Designing a minibinder for a Pseudogulbenkiania protein

An isoleucine flanked by glycines sits in a loop of the target, a carboxypeptidase regulatory-like domain-containing protein from Pseudogulbenkiania, just ahead of a short acidic helix. A 70-residue minibinder faces this site with its second and fourth helices. Every structure and outcome here is computed, with binding judged from models of the complex rather than measured.

Target sequence: MTNRQKSVLAVVMMAWLGSAPAWADTTALPKVQTQGEASFVSGGIGDDELAAMHEARRDYNLQLLFAAKGSGEYLSSVAVVVKNAHGDTVLDTVADGPLLYAKLPRGQYQVSARYQEQVQNRKVRLGGGATSLSFYW

Starting binder: SEEERLERILARLGFSPEGRRQLERFVRFNFAQRRENLEELLDALEKAESKEEFYARFREVLREIRREEQ

A model of the two together, with the target as the first chain:
Amino acid sequence: MTNRQKSVLAVVMMAWLGSAPAWADTTALPKVQTQGEASFVSGGIGDDELAAMHEARRDYNLQLLFAAKGSGEYLSSVAVVVKNAHGDTVLDTVADGPLLYAKLPRGQYQVSARYQEQVQNRKVRLGGGATSLSFYW
Amino acid sequence: SEEERLERILARLGFSPEGRRQLERFVRFNFAQRRENLEELLDALEKAESKEEFYARFREVLREIRREEQ
């Protein structure tokens, strides 16, 4: 074992991890990404990824959902551009699933979401609490 | 069929029955008019050896489609 410095507690932790139950399958969590001061995660394609996103949502003050109008079916590949009050782009990405959660500094923002050739824009003020936006096409 | 291919991939990787239905519905809706992209997706997903790799490959295919449409 390369981690000899781990005492009896480390052996217990390793044994628990070695026989860990299904909850250790959190490896389905989307990878957190960064662009400048923005950190974000996108996913929710399957129910275990959706559950992982739900558990992580409180770490993000901007929470986006993309769905079909009428049916409510979840959409993917929505292009997202977020601009601050000065018009600077602070996030420019394509959502990896129907959900995109971002943590941005407090302030005013314009969120642009494009699905296929249709663009929707929303102005929001972000603070310490979460702001949730749903976009329908 | 592509539906049967996806079902076999999901079963092999140990997705729950509810998870399989959700993923199958997602693929059916989002790839309904993208048959070539669906084949590319299934080819990529068949190579996955874990759920983590499955989602990573799925996202990469979605990103490639987006780049091609721009």
């Amino acid at each position: 074992m390369t981690n000899r410095q781990k005492s009896v507690l480390a052996v217990v932790m390793m044994a628990w991890l070695g026989s860990a139950p299904a909850w250790a399958d959190t490896t389905a969590l989307p990878k957190v990404q960064t662009q400048g001061e923005a950190s974000f995660v996108s996913g929710g394609i399957g129910d275990d990824e959706l559950a992982a996103m739900h558990e992580a949502r409180r770490d993000y003050n901007l929470q986006l959902l993309f769905a079909a109008k009428g049916s409510g079916e979840y959409l993917s590949s929505v292009a997202v551009v977020v601009k601050n009050a000065h018009g600077d782009t602070v996030l420019d990405t394509v959502a990896d699933g129907p959900l995109l959660y971002a943590k941005l500094p407090r302030g005013q923002y314009q969120v642009s979401a494009r699905y296929q050739e249709q663009v929707q824009n929303r102005k929001v003020r972000l603070g310490g609490g979460a702001t949730s936006l749903s976009f329908y096409w | 069929s592509e539906e049967e291919r996806l079902e076999r991939i999901l079963a092999r990787l140990g997705f729950s029955p509810e998870g399989r239905r959700q993923l199958e519905r997602f693929v059916r809706f989002n790839f309904a008019q993208r048959r070539e992209n669906l084949e590319e997706l299934l080819d990529a997903l068949e190579k996955a050896e874990s759920k983590e790799e499955f989602y990573a490959r799925f996202r990469e295919v979605l990103r490639e489609i987006r780049r091609e449409e721009q």

Each trial mutates the best design so far and is compared with it. All mutations are in the binder.

1. Problem: What would you expect if G19Y were applied to the binder's second helix? Solution: Expect weaker binding. G19 only grazes target D47, and with tyrosine there the model cannot place the binder reliably. The ring probably needs more room than this spot offers. Glycine stays.

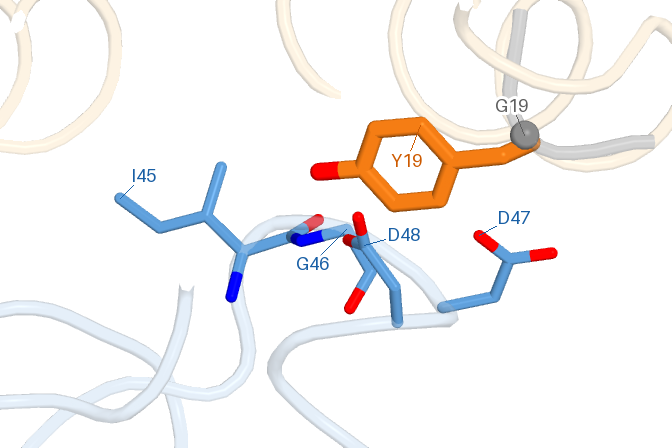
G19Y laid onto the earlier pose near target I45 to D48, with the old side chain gray, the new one orange and target residues blue. Dashes in these pictures mark polar contacts in a single prediction; a bond that most other predictions lack is treated as absent in the text.

2. Problem: Assume Q70D is introduced at the binder's end. Is binding predicted to drop? Solution: No, it is predicted to stay about level. Q70 skims target R114, whereas D70 forms a salt bridge with it, and binder N30 and R66 gain polar contacts. A charge pair on a loose terminus may be too exposed to add much. The mutation is set aside.

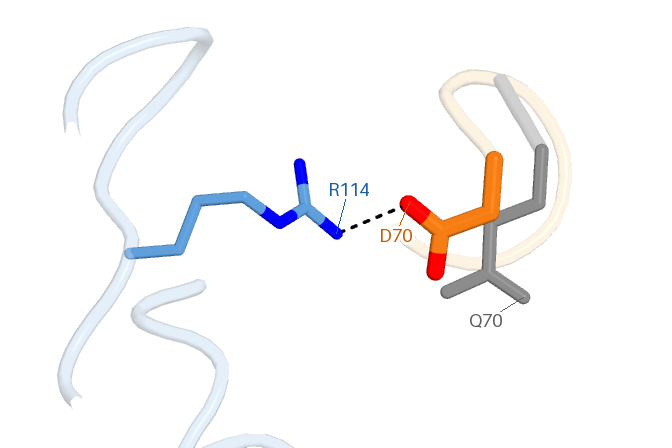
Q70D beside target R114.

3. Problem: Label R59G, in the fourth helix, as a predicted gain, loss or neutral change. Solution: A predicted loss. R59 forms a salt bridge with target E49 and rests against D96; the glycine variant has no dependable pose. Glycine removes the side chain and tends to loosen helices, and either could matter. Arginine stays.

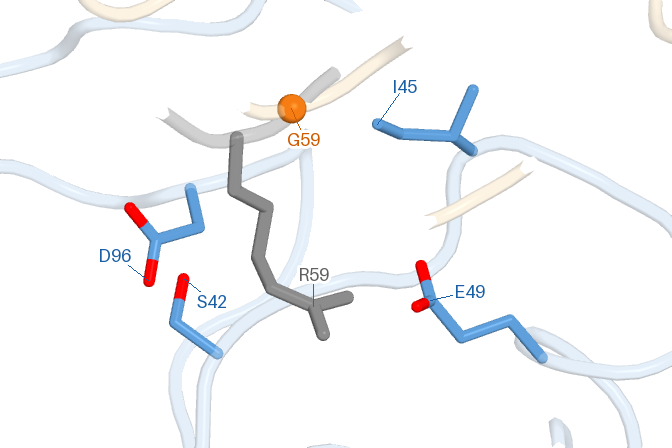
R59G with target S42, I45, E49 and D96.

4. Problem: Does the Q22M variant gain or lose predicted affinity? Solution: It gains in the model. Q22, in the second helix, lies against target G46 and D47 and hydrogen-bonds to the D47 backbone. Methionine gives up that bond but also reaches target L50 and Y74, while binder L62 settles against target S76. Covering nonpolar surface seems worth more here than the bond. Q22M is carried forward.

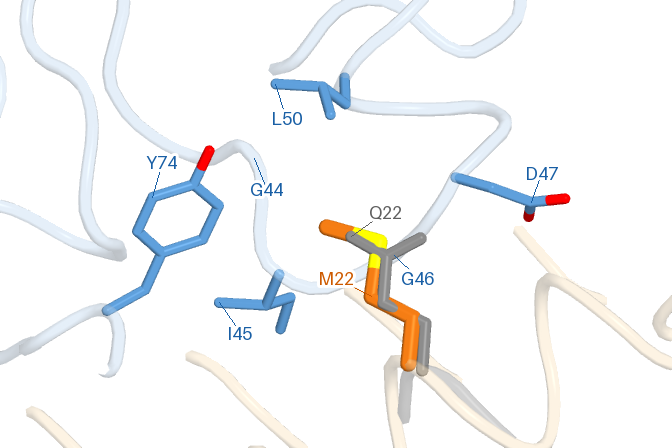
Q22M among target G44 to D47, L50 and Y74.

5. Problem: Is L23A expected to enhance or reduce affinity? Solution: It is expected to reduce it greatly. L23 covers target I45 and G46 from the second helix, and with alanine no convincing complex emerges. A lone methyl group probably leaves a gap over this loop. The mutation is dropped.

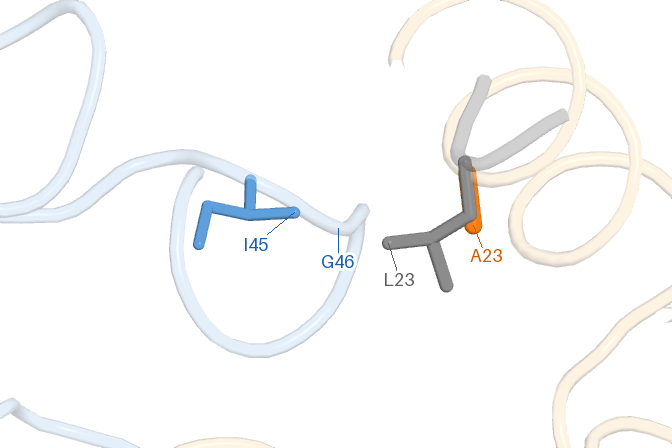
L23A beside target I45 and G46.

6. Problem: Weaker or stronger in the model: the binder with L23I? Solution: Stronger, by prediction. Leucine meets target I45 and G46, while isoleucine meets only G46 in this model, so the contacts do not explain the gain. Unlike alanine, it does preserve the nonpolar bulk. L23I joins the best design so far.

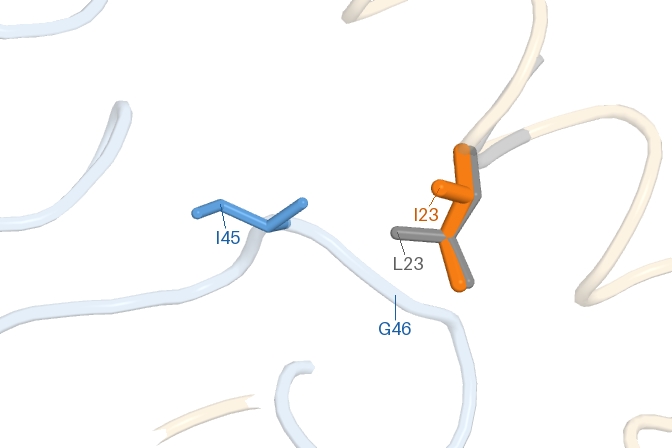
L23I beside target I45 and G46.

7. Problem: What would you expect if E18K were applied to the second helix? Solution: Expect stronger binding. Both side chains merely brush target D47, so no new contact accounts for it. Replacing a negative charge with a positive one plausibly suits the acidic run of target D47, D48 and E49, even at a distance. E18K is kept.

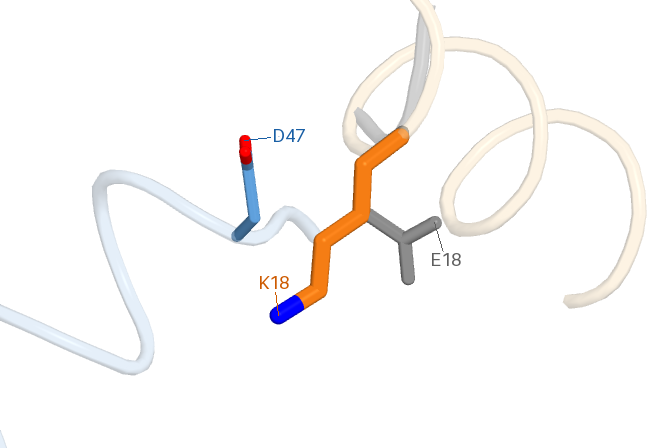
E18K near target D47.

8. Problem: Assume N30P is introduced. Is binding predicted to drop? Solution: Yes, it is predicted to drop sharply. N30, in the second helix, hydrogen-bonds to the backbone of target Y74, and the proline variant cannot be placed with confidence. Proline cannot donate that bond and probably distorts the helix too. Asparagine stays.

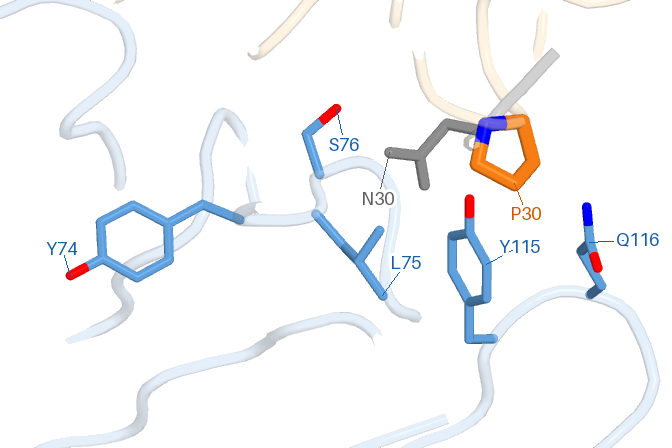
N30P with target Y74, L75, S76, Y115 and Q116.

9. Problem: Label F26L as a predicted gain, loss or neutral change. Solution: A large predicted loss. From the second helix, the F26 ring spans target I45, Y74 and S76, whereas leucine contacts only P98. New contacts from binder N30 and Y55 do not make up for it. Being nonpolar seems insufficient without the ring's breadth. The mutation is dropped.

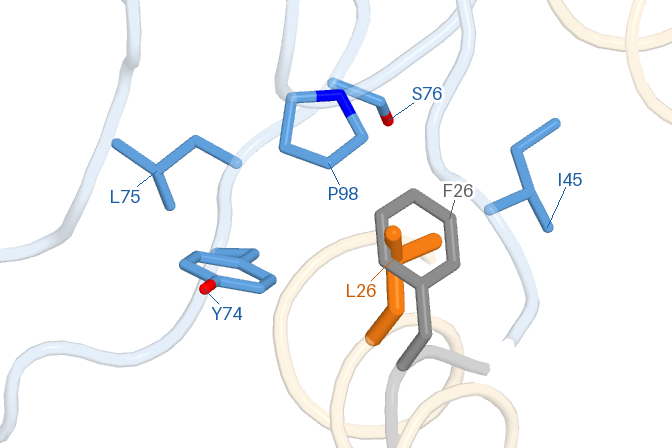
F26L among target I45, Y74, L75, S76 and P98.

10. Problem: Does the variant combining F29V, E52R and R59K gain or lose predicted affinity? Solution: Neither; predicted affinity is about unchanged. In the second helix, V29 keeps target E73 but loses A68 and L75. In the fourth, R52 trades contacts with target D25 and T26 for a hydrogen bond to the T27 backbone. K59 retains target E49 and D96, adding I45 and a bond to the S42 backbone. Gains and losses may cancel, but their shares cannot be separated. None is carried forward.

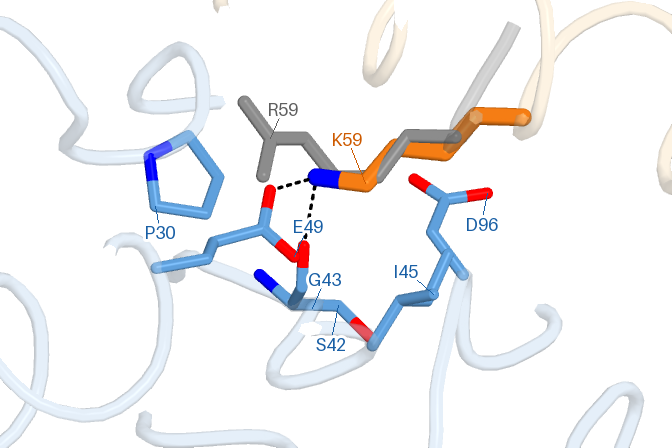
R59K with target P30, S42, G43, I45, E49 and D96.

11. Problem: Is L62Q expected to enhance or reduce affinity? Solution: It is expected to enhance it. L62, in the fourth helix, sits loosely near target I45, S76, S77 and D96. Glutamine hydrogen-bonds to S76 and the D96 backbone, so its amide appears to satisfy polar groups that leucine cannot. Binder F26 and N30 gain contacts, though R63 loses its salt bridge with target D96 and Y55 leaves target G46. L62Q is adopted.

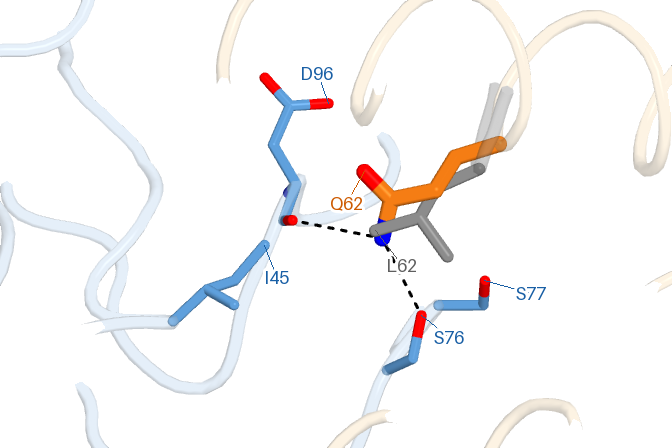
L62Q with target I45, S76, S77 and D96.

12. Problem: Weaker or stronger in the model: the binder with R59Y? Solution: Neither; predicted binding is much the same. Arginine now forms salt bridges with target E49 and D96. Tyrosine lies against both, reaches I45 and hydrogen-bonds to E49, while binder R63 regains its bridge to target D96. Set beside R59G, this suggests that reach and a polar tip matter more than charge itself. Arginine stays.

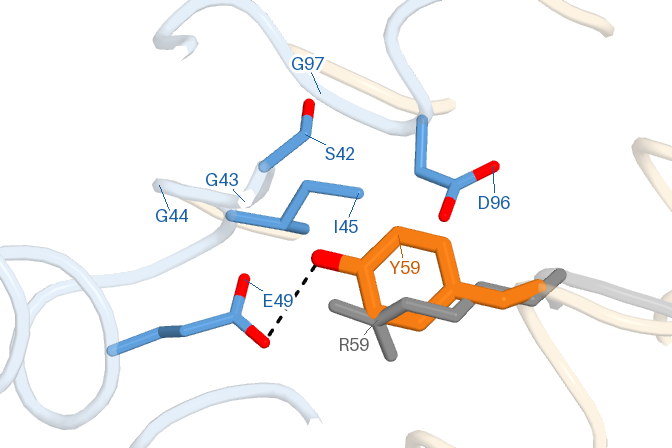
R59Y with target S42 to I45, E49, D96 and G97.

13. Problem: What would you expect if F26N were applied? Solution: Expect much weaker binding. F26 now touches target I45, Y74, L75, S76 and P98, while asparagine offers only a hydrogen bond to S76. Binder N30 also loses contacts, and R25 its salt bridge with target E73, despite gains along the fourth helix. As with leucine, a smaller side chain apparently cannot fill the ring's place. Phenylalanine stays.

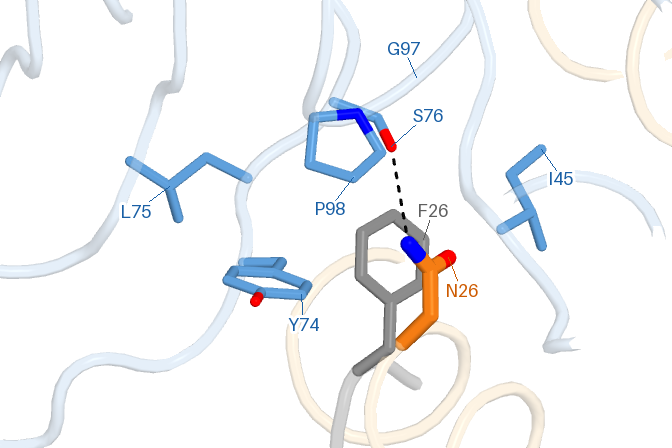
F26N among target I45, Y74 to S76, G97 and P98.

14. Problem: Assume A32G, F58I and R59K are introduced together. Is binding predicted to drop? Solution: No, it is predicted to rise. Position 32, in a binder loop, has no lasting target contact either way. In the fourth helix, I58 meets target I45 just as phenylalanine does. K59 keeps the salt bridge with target E49 and gives up the one with D96, but bonds to the S42 backbone. Binder Y55 and R66 gain contacts, while F26 and N30 shed some. No single mutation can be credited, and all three are carried forward.

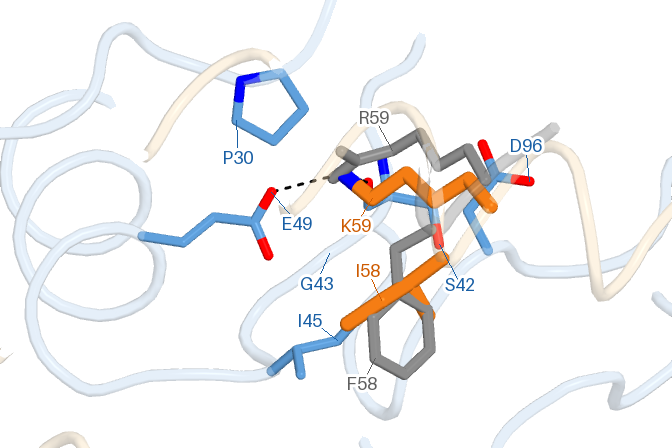
R59K and F58I with target P30, S42, G43, I45, E49 and D96.

15. Problem: Label Y55P as a predicted gain, loss or neutral change. Solution: A large predicted loss. Y55 stretches across target I45, G46, D48 and E49 and hydrogen-bonds to D48; with proline, the model finds no trustworthy arrangement. Losing the ring and disturbing the fourth helix could both contribute. Tyrosine stays.

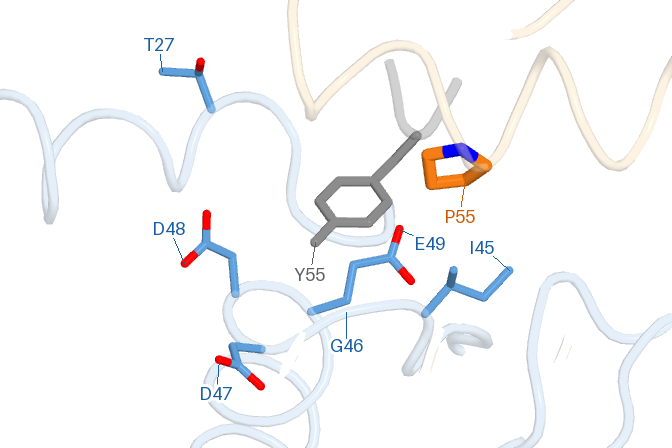
Y55P with target T27 and I45 to E49.

16. Problem: Does the Q62M variant gain or lose predicted affinity? Solution: It loses heavily in the model. Methionine still lies against target S76 and D96 but lacks glutamine's hydrogen bonds to them, and binder Y55 loses its packing against target D48. Similar length evidently does not replace the amide. The mutation is dropped.

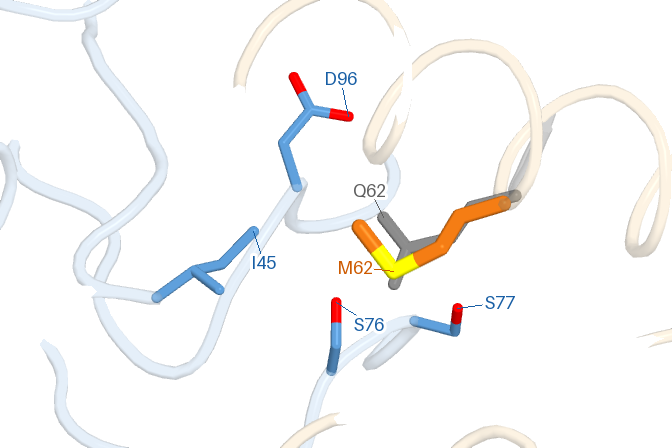
Q62M with target I45, S76, S77 and D96.

17. Problem: Is K51E expected to enhance or reduce affinity? Solution: It is expected to reduce it. K51, in the fourth helix, forms a salt bridge with target D48. Glutamate puts a negative charge beside that same aspartate, presumably turning attraction into repulsion. Lysine stays.

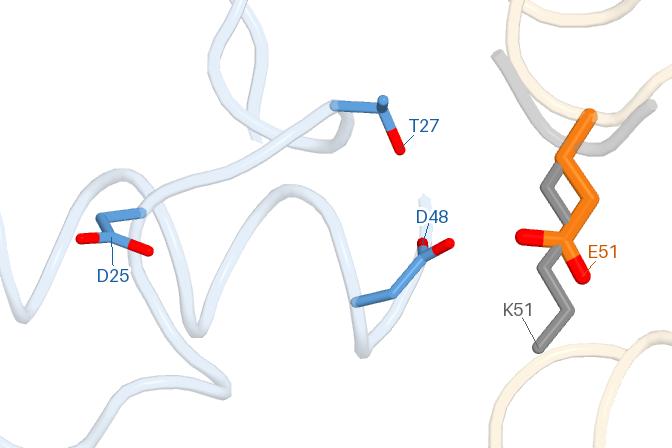
K51E with target D25, T27 and D48.

18. Problem: Weaker or stronger in the model: the binder with G19R? Solution: Much weaker, by prediction. Glycine just skirts target D47, and the arginine variant yields no reliable pose. Although its charge should suit the acidic helix, it fails as tyrosine does, which points to a shortage of space. Glycine stays.

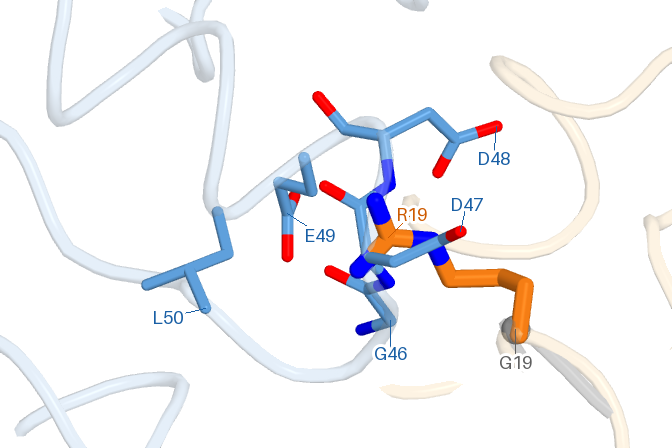
G19R laid onto the earlier pose near target G46 to L50.

19. Problem: What would you expect if Q62L were applied? Solution: Expect weaker binding. The hydrogen bonds to target S76 and the D96 backbone disappear, leaving leucine in faint contact with S76, S77 and D96. Binder K59 gains a contact with target I45, which does not compensate. This reversal agrees with L62Q and Q62M in suggesting that the position needs a polar group. Glutamine stays.

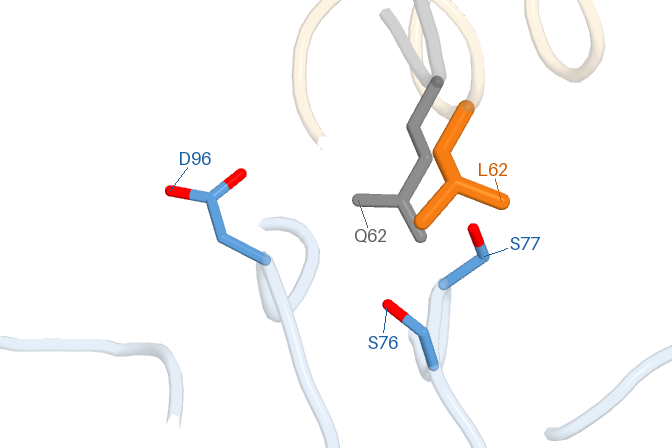
Q62L with target S76, S77 and D96.

The best design overall comes from trial 14 and carries E18K, Q22M, L23I, A32G, F58I, R59K and L62Q. It is predicted to bind far better than the starting design, with a confidently modelled interface.

Final binder: SEEERLERILARLGFSPKGRRMIERFVRFNFGQRRENLEELLDALEKAESKEEFYARIKEVQREIRREEQ

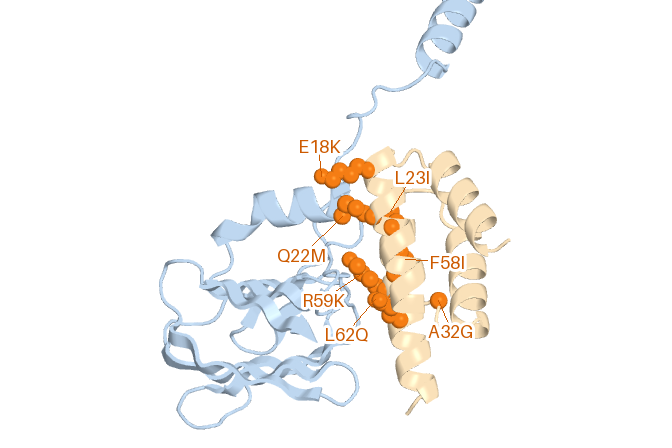
The final complex, with the target pale blue, the binder pale orange and side chains that differ from the start as orange spheres.

What does this target want from a binder? The predictions favor nonpolar cover around target I45 and G46: methionine at binder position 22, isoleucine at 23, and rings at 26 and 55, with I58 alongside. Around that patch they favor polar partners, especially binder Q62 for target S76 and the D96 backbone, and binder N30 for the backbone of target Y74 and S76. The target's acidic helix suits lysine at binder positions 18 and 51, and a long side chain with a polar tip at 59, where arginine, lysine and tyrosine all reach target E49.

The predictions disfavor bulk at binder position 19, smaller side chains at 23 or 26, glycine at 59, nonpolar residues at 62, proline at 30 or 55, and a negative charge facing target D48.